The target is a LysR-family transcriptional regulator from Gammaproteobacteria.

Target sequence: MDQLRAIKYFSKVVETGSFTKAANAFKVPPSSLSRRVSDLEKSLGATLLKRSTRIVKLTEVGQVYYDDMQQVLDQIEQSKETVRSYQTTPMGRLRISSMVGFGEKNTATTVG

Starting antibody Fv, with heavy chain (HC) and light chain (LC) each numbered sequentially: VH: EVQLQQSGPVLVKPGASVKISCKASGYGFYNSVTHWVRQSNGKSLEWIGRISASDLDTSYKHNFKDKASLTVDKSSSTAYMELHSLTSEDSAVYYCARLLNFYWGQGTTLTVSS VL: QAVVTQESALTTSPGETVTLTCRSSTGAITDAYQVNWVQEKPDHLFTGLIAGTTIRNPGVPARFSGSLIGDKAALTITGAQTEDEAIYFCALRLEDPWVFGGGTKLTVL

Predicted structure:
């Protein structure tokens, strides 16, 4: 839970180039956001961001992590959309086609 | 591997508006930042603005604040740029890009001719 | 407002090392800048080469490297190839907006 939030914080800092702008987007203090990103770096044993007094920039390993995490965050969002579509559709055939022994039924909702 | 696929070329008269699309295939749209850039006279590149798909946050170059409107549609993985009150000086090739992820769209040629 | 200046054209030969530069009108390009390099090949084919001053796009040949040299950002091609003939843009950001240079046309003869 806390790791996912730290990854989102890190990604927003990269996107905006600013701890302050990233903190404002999440409605948290800049010092709290900065600490969460530092804790993430500590847990990875790597520095993801070069910091100056004003501007932040990715390190080489930070770029790799950022690129990988965009895929992870995207998959999380896609999974949420899949769950939501099942709640509005009686049976999401295509959403459950990867479930062995279940996805054979024609009563499932088709993806259009 | 991400591909950015833009809508086709557009020919319009002065005063018109146009909406250019940038469809992402692959992964990474939901947290992506789409940048828009134009290339005038086949030479100079000019940054127009960016939009964050996750929270719809935008930033525009000052001279484009009244010219361009950036939006996204998460369900279709598509970013849009609408250009308003077009003049012949807006004739250019317009690109979407993910500048921090090295991806560029193929460009959309806009011709504004009276 | 900032103006970003590049050499308008450079000529090199296969196997030679060539360095393209990028200069800001507002002062030195320090490590605080986001510096990107982009290659344009015929038919409007844009490829991102370098981000964050030094970080090479995966799949871009190792002969391309980015650095800071004095007050400028630099793209160095070590052992240029004929397929490197292209237009190269630098793009700078301290805070939005990004500012592109005018581009350098590299000819490889």
């Amino acid at each position: 839970m806390d790791q996912l939030r730290a990854i989102k914080y890190f990604s927003k800092v990269v996107e905006t180039g600013s701890f302050t702008k990233a903190a404002n987007a999440f409605k948290v203090p800049p010092s709290s956001l900065s600490r969460r990103v530092s804790d993430l770096e500590k847990s990875l044993g790597a520095t993801l961001l070069k910091r100056s007094t004003r501007i932040v920039k990715l390190t080489e390993v930070g770029q790799v992590y950022y690129d990988d995490m965009q895929q992870v965050l995207d998959q999380i969002e896609q999974s949420k959309e899949t769950v939501r579509s099942y709640q509005t559709t009686p049976m999401g055939r295509l959403r459950i086609s990867s479930m062995v022994g279940f996805g054979e039924k024609n009563t499932a909702t088709t993806v259009g | 591997e991400v591909q950015l696929q833009q809508s086709g070329p557009v020919l319009v008269k002065p005063g018109a508006s146009v909406k250019i699309s940038c469809k992402a295939s692959g992964y990474g749209f939901y947290n992506s930042v789409t940048h828009w850039v134009r290339q005038s006279n086949g030479k100079s590149l000019e940054w127009i603005g960016r939009i964050s798909a996750s929270d719809l946050d935008t930033s525009y170059k000052h001279n484009f604040k009244d010219k361009a409107s950036l939006t996204v549609d998460k369900s279709s993985s598509t970013a849009y740029m609408e250009l308003h009150s077009l003049t012949s000086e807006d004739s250019a090739v317009y690109y979407c890009a993910r500048l921090l992820n090295f991806y560029w769209g193929q460009g959309t040629t806009l011709t504004v001719s009276s | 407002q900032a103006v970003v200046t590049q050499e308008s054209a450079l000529t090199t030969s296969p196997g030679e090392t060539v360095t393209l530069t990028c200069r800001s009108s507002t002062g030195a390009i320090t490590d605080a800048y986001q510096v990107n390099w982009v290659q344009e090949k015929p038919d409007h084919l844009f490829t991102g080469l370098i981000a964050g001053t030094t970080i090479r796009n995966p799949g871009v040949p190792a002969r391309f490297s980015g650095s800071l040299i004095g007050d400028k950002a630099a793209l160095t091609i070590t052992g240029a190839q004929t397929e490197d003939e292209a237009i190269y843009f630098c793009a700078l950001r301290l805070e939005d907006p990004w500012v592109f240079g005018g581009g350098t046309k590299l000819t490889v003869l």

Every structure and binding effect here is computed rather than measured.

## Trial 1: LC Asp31Glu

LC Asp31 holds target Lys57 through a salt bridge and a backbone hydrogen bond. Would glutamate be preferred here? No, neither version is predicted to bind better, so the starting design remains our template, the best design so far. Glutamate keeps both bonds and also pairs with target Lys50, but the extra salt bridge brings no evident gain.

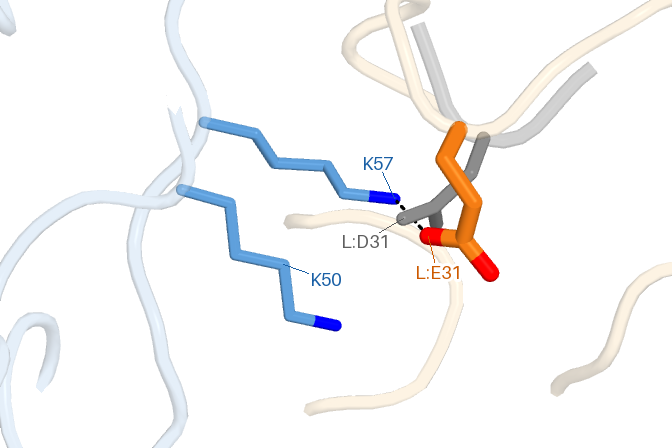
LC Asp31Glu near target Lys50 and Lys57, with the old side chain gray, the new one orange and target residues blue. Throughout, dashed lines are the polar contacts of just the one model drawn; the description keeps to bonds found in a majority of the models.

## Trial 2: HC Gly28Thr

The backbone of HC Gly28 hydrogen-bonds to target Asp74. Is the threonine variant worse at binding than the template? Yes, it is predicted to be worse. That bond disappears, as do HC Tyr27's contact with target Gln71 and LC Asp31's backbone bond. Glycine may allow a loop shape that branched threonine resists.

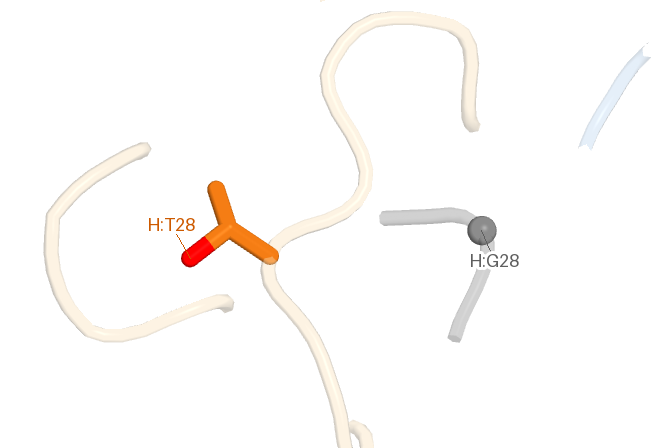
HC Gly28Thr, with the old binder overlaid on the new pose.

## Trial 3: HC Phe102Ile

HC Phe102 only grazes target Gln63. What does isoleucine do to the bound state? Its computed stability is about the same, and the template stays. Isoleucine makes no lasting contact and HC Leu100 loses its hold, but gains elsewhere, including a salt bridge from HC Asp57 to target Lys12, may compensate.

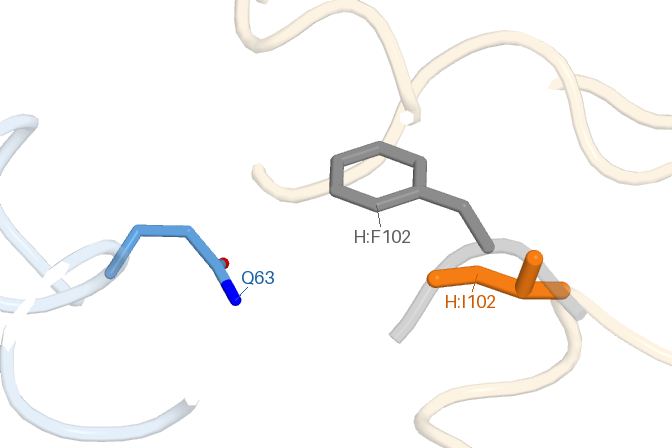
HC Phe102Ile near target Gln63.

## Trial 4: HC Ser52Val, Asp55Glu, Leu100Ile and LC Asp31Thr

HC Ser52 and Asp55 face target Lys12 and Glu15, HC Leu100 touches target Val14 and Gln63, and LC Asp31 holds target Lys57. Would replacing all four improve on the template? No, the template is predicted to bind far better. The variant cannot be placed reliably on the target, so we cannot read its contacts or blame one edit.

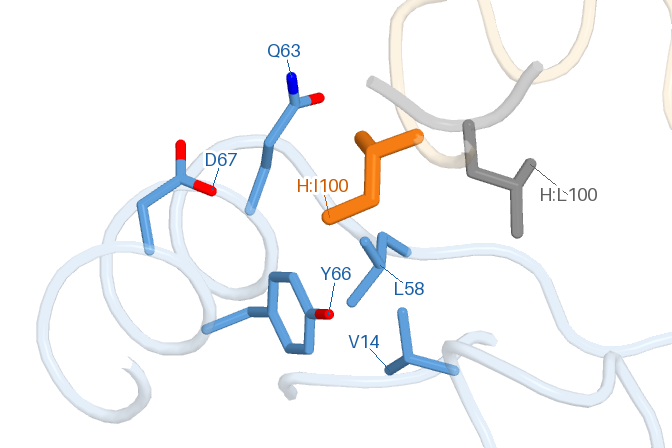
HC Leu100Ile near target Val14, Leu58, Gln63, Tyr66 and Asp67.

## Trial 5: HC Ser32Tyr

HC Ser32 just brushes target Gln70. Does tyrosine bind worse? No, the predictions are comparable, and we keep the template. The ring rests against Gln70, a gain perhaps offset by the loss of LC Tyr33's backbone bond to target Lys57.

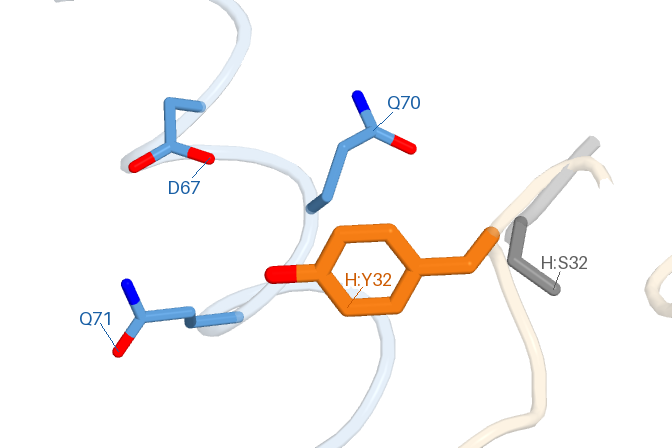
HC Ser32Tyr near target Asp67, Gln70 and Gln71.

## Trial 6: LC Asp31Arg

Return to LC Asp31, the partner of target Lys57. How does reversing its charge affect the bound state? The modelled complex is destabilised. The backbone bond survives, but the salt bridge goes and arginine sits near target Lys50. Repulsion from this basic strand region probably contributes.

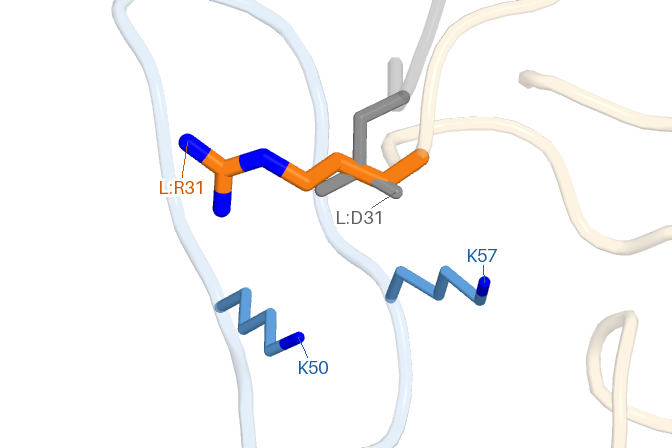
LC Asp31Arg near target Lys50 and Lys57.

## Trial 7: HC Asn31Tyr

HC Asn31 lies against target Leu73. Would tyrosine be preferred for engaging the target? Yes, it is predicted to bind better, and this variant becomes the template. Tyrosine keeps Leu73, reaches target Lys8 and Glu77, and makes a backbone bond to target Gln70. The broad ring probably covers this helical surface more fully. HC Phe102 also settles against target Gln63.

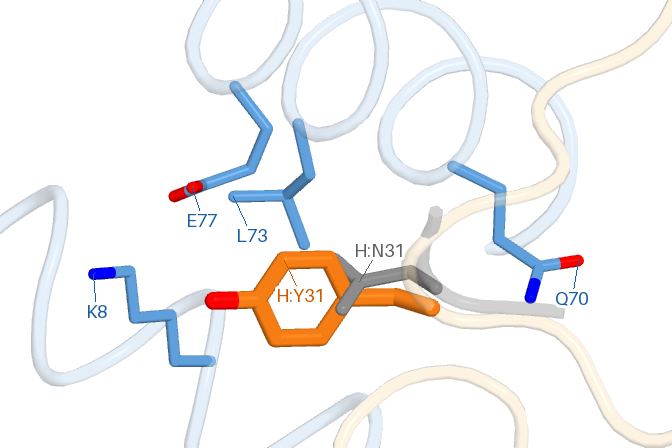
HC Asn31Tyr near target Lys8, Gln70, Leu73 and Glu77.

## Trial 8: HC Tyr31Asn, Leu56Gly and LC Thr54Ser, Ile55Asn

We have just seen HC Tyr31's contacts. HC Leu56 and LC Thr54 have no stable ones, while LC Ile55 rests on target Leu58, Glu60 and Gln63. Is this combination worse than the template? Yes, predicted binding is far worse. HC Asn31 touches only target Leu73, and LC Asn55 trades its packing for a bond to Leu58's backbone. Both losses may matter, though neither is isolated here.

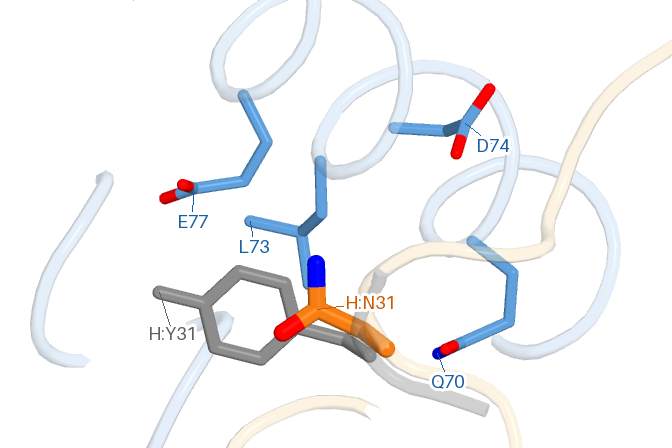
HC Tyr31Asn near target Gln70, Leu73, Asp74 and Glu77, with the old binder overlaid on the new pose.

## Trial 9: HC Tyr31Asn, Leu56Gly, Leu100Val and LC Gln34Trp

The same two HC edits now accompany changes to HC Leu100, which touches target Val14 and Gln63, and LC Gln34, which skims target Lys57. What happens to the bound state? It is predicted to be destabilised. LC Trp34 covers target Val14, Lys57 and Leu58, but HC Asn31 again reaches only target Leu73. Losing the tyrosine may outweigh any gains.

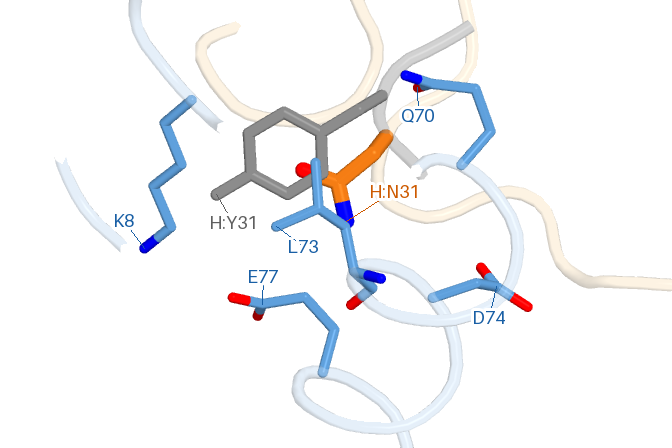
HC Tyr31Asn near target Lys8, Gln70, Leu73, Asp74 and Glu77.

## Trial 10: HC Tyr30Arg

HC Tyr30 lies along target Asp74 and Glu77, with a backbone bond to Asp74. Would arginine be preferred? Yes, predicted binding improves, and the edit joins the template. Arginine keeps those contacts, touches target Gln78, and forms salt bridges with target Asp74 and Glu81. A long, positive side chain appears to suit this acidic helix face.

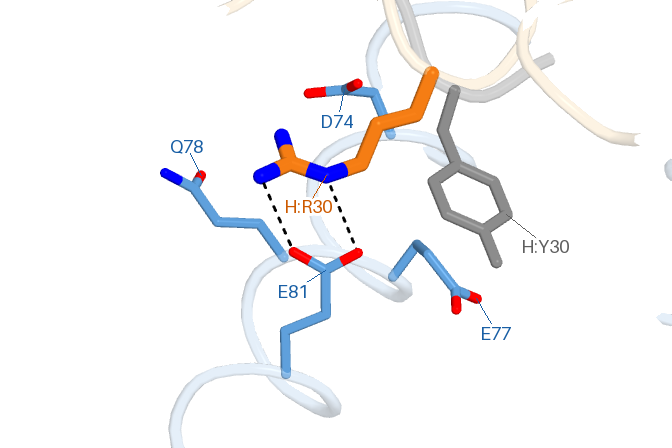
HC Tyr30Arg near target Asp74, Glu77, Gln78 and Glu81.

## Trial 11: LC Tyr33His

LC Tyr33 bonds to target Lys57 through its backbone. Is the histidine variant a weaker binder? Yes, it is computed to be weaker. Histidine has no persistent contact, although new ones form elsewhere. In this template, tyrosine may help position the backbone for that bond.

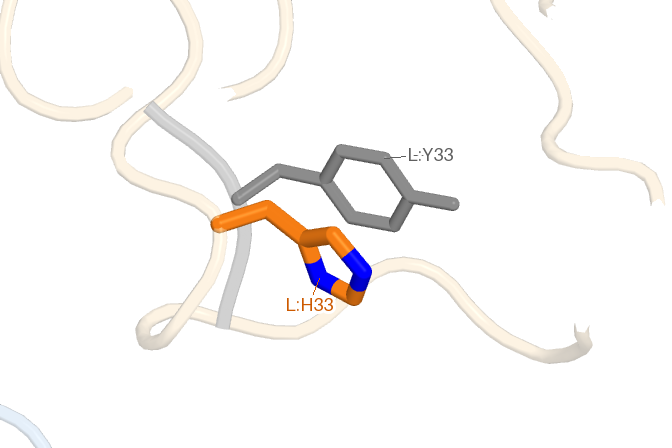
Close-up of LC Tyr33His.

## Trial 12: HC Phe102Tyr

HC Phe102 now rests against target Gln63. How does an added hydroxyl affect the bound state? It is destabilised in the prediction. Tyrosine scarcely reaches Gln63, perhaps because its hydroxyl fits poorly. Isoleucine's neutral result comes from a template in which this contact is still marginal.

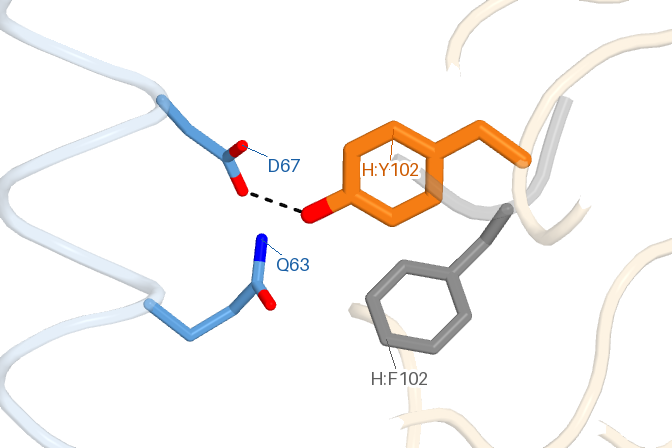
HC Phe102Tyr near target Gln63 and Asp67.

## Trial 13: LC Ala32Val, Tyr33His, Gln34Trp and Pro97Arg

LC Ala32 grazes target Arg54 and Ile55, LC Tyr33 and Gln34 contact target Lys57, and LC Pro97 has no lasting contact. Would this variant be preferred over the template? Yes, it is predicted to bind better, and all four edits carry forward.

LC Val32 meets target Lys50, Arg51 and Ile55, and LC His33 also touches that isoleucine. LC Trp34 spans target Val14, Lys57 and Leu58, while LC Arg97 finds no steady partner. Broader packing plausibly outweighs the loss of polar bonds to Lys57, including LC Asp31's salt bridge, but this trial alone credits no single edit.

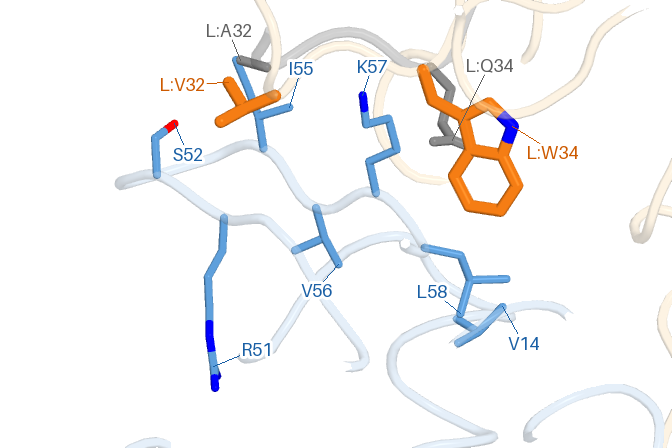
LC Ala32Val and Gln34Trp near target Val14, Arg51, Ile55, Lys57 and Leu58, with the old binder overlaid on the new pose.

## Trial 14: LC Trp34Tyr

LC Trp34 touches target Val14, Lys57 and Leu58. Does tyrosine bind less well? Yes, predicted binding falls. Of those three contacts it keeps only Leu58, while adding a hydrogen bond to target Gln63. Tryptophan's larger ring system seems better able to bridge helix and strand.

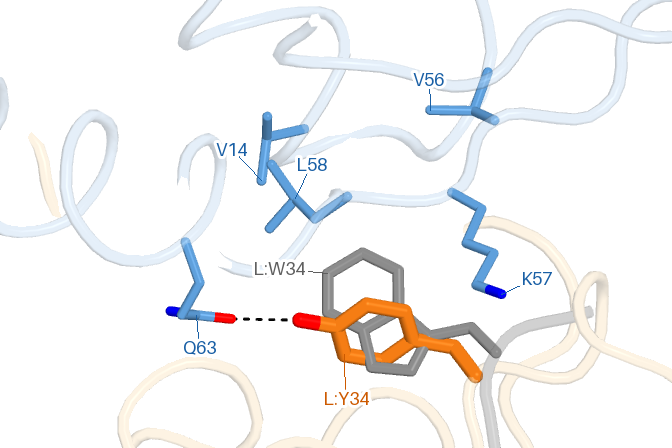
LC Trp34Tyr near target Val14, Lys57, Leu58 and Gln63.

## Trial 15: LC Val32Ala

LC Val32 sits against target Lys50, Arg51 and Ile55. What does restoring alanine do to the bound state? The modelled complex is destabilised. Alanine reaches only target Ile55, and LC His33 loses its contact there. Valine's two extra methyl groups evidently contribute, probably through packing.

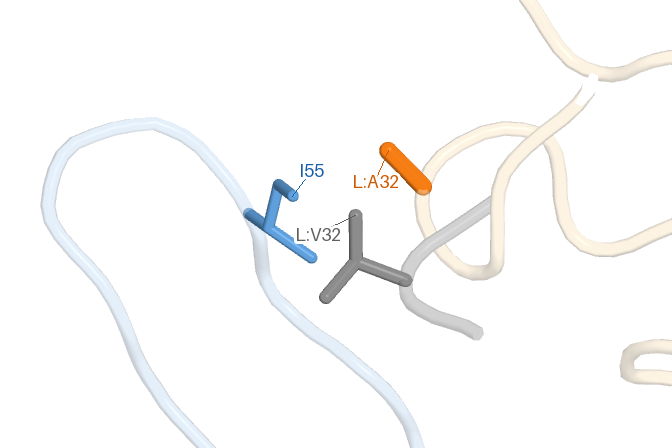
LC Val32Ala near target Ile55, with the old binder overlaid on the new pose.

## Trial 16: LC Val32Tyr

Take the same valine with its three contacts. Would tyrosine be preferred? No, neither is predicted to bind better, so valine stays. Tyrosine keeps all three and adds target Ser52, suggesting that extra bulk offers little once this patch is covered.

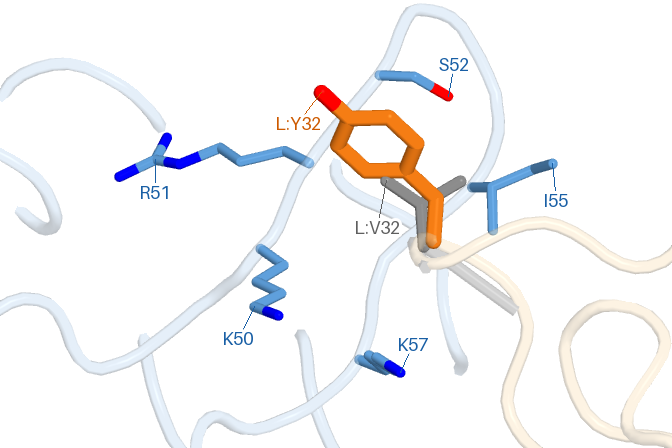
LC Val32Tyr near target Lys50, Arg51, Ser52 and Ile55, with the old binder overlaid on the new pose.

## Trial 17: HC Tyr31Trp, Ser32Thr, Leu99Val and LC Thr53Phe

HC Tyr31 contacts target Gln70 and Leu73, and HC Leu99 touches target Val14. HC Ser32 and LC Thr53 only brush target Gln70 and Lys57, respectively. Is this variant worse than the template? Yes, it is computed to be far worse. HC Trp31 reaches target Lys8 and Ser11 but lacks the Gln70 bond, HC Arg98 also loses its bond to Gln70, and HC Val99 falls short of Val14. These losses may add up, though we cannot separate the edits.

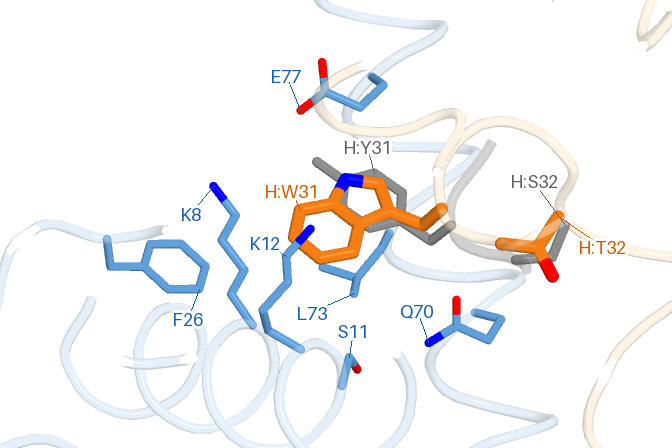
HC Tyr31Trp and Ser32Thr near target Lys8, Ser11, Gln70 and Leu73.

## Trial 18: LC Asp31Phe

LC Asp31 now holds target Lys57 by its backbone bond alone. How does phenylalanine affect the bound state? It is predicted to be greatly destabilised. The ring lies against Lys57, but the bond vanishes and LC Val32 loses target Ile55. An acidic side chain may suit this basic region even without a steady salt bridge, though the contacts do not fully explain so large a drop.

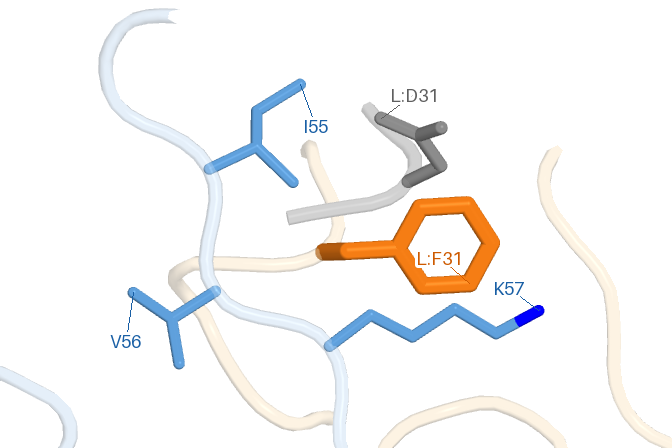
LC Asp31Phe near target Ile55, Val56 and Lys57, with the old binder overlaid on the new pose.

## What does this target want?

The best design comes from trial 13 and is predicted to bind far better than the start. It carries HC Tyr30Arg and Asn31Tyr, with LC Ala32Val, Tyr33His, Gln34Trp and Pro97Arg.

Final sequence: VH: EVQLQQSGPVLVKPGASVKISCKASGYGFRYSVTHWVRQSNGKSLEWIGRISASDLDTSYKHNFKDKASLTVDKSSSTAYMELHSLTSEDSAVYYCARLLNFYWGQGTTLTVSS VL: QAVVTQESALTTSPGETVTLTCRSSTGAITDVHWVNWVQEKPDHLFTGLIAGTTIRNPGVPARFSGSLIGDKAALTITGAQTEDEAIYFCALRLEDRWVFGGGTKLTVL

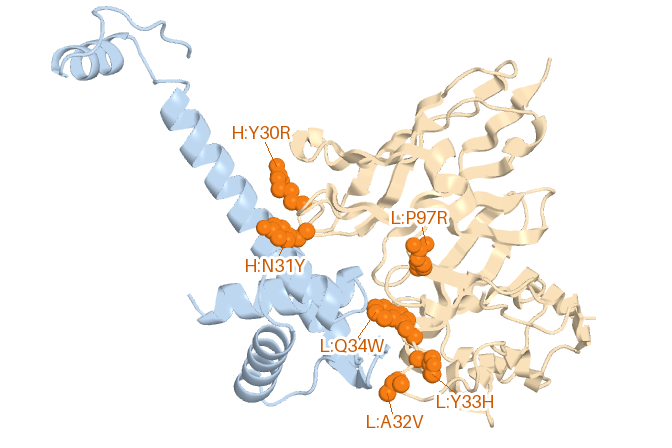
The final complex, with the target pale blue, the binder pale orange and side chains changed from the start as orange spheres.

Along the target's helices, the predictions favor positive arginine at HC 30 for target Asp74 and Glu81, aromatic tyrosine at HC 31 over target Leu73, and phenylalanine over tyrosine at HC 102. Around the strands, they favor an acidic residue at LC 31 near target Lys57, valine or tyrosine at LC 32, and tryptophan at LC 34 reaching across to target Val14. HC Ser52, Ser54 and Asp55 supply polar contacts around target Lys12 and Glu15, and HC Leu99 and Leu100 supply packing, though none is tested alone. LC His33 and Arg97 have no demonstrated benefit of their own.

The predictions argue against replacing HC Gly28 with threonine, putting arginine or phenylalanine at LC 31, and shrinking LC Val32 or Trp34. They tend to reward matched charge and fuller packing, but an added contact does not by itself improve predicted binding.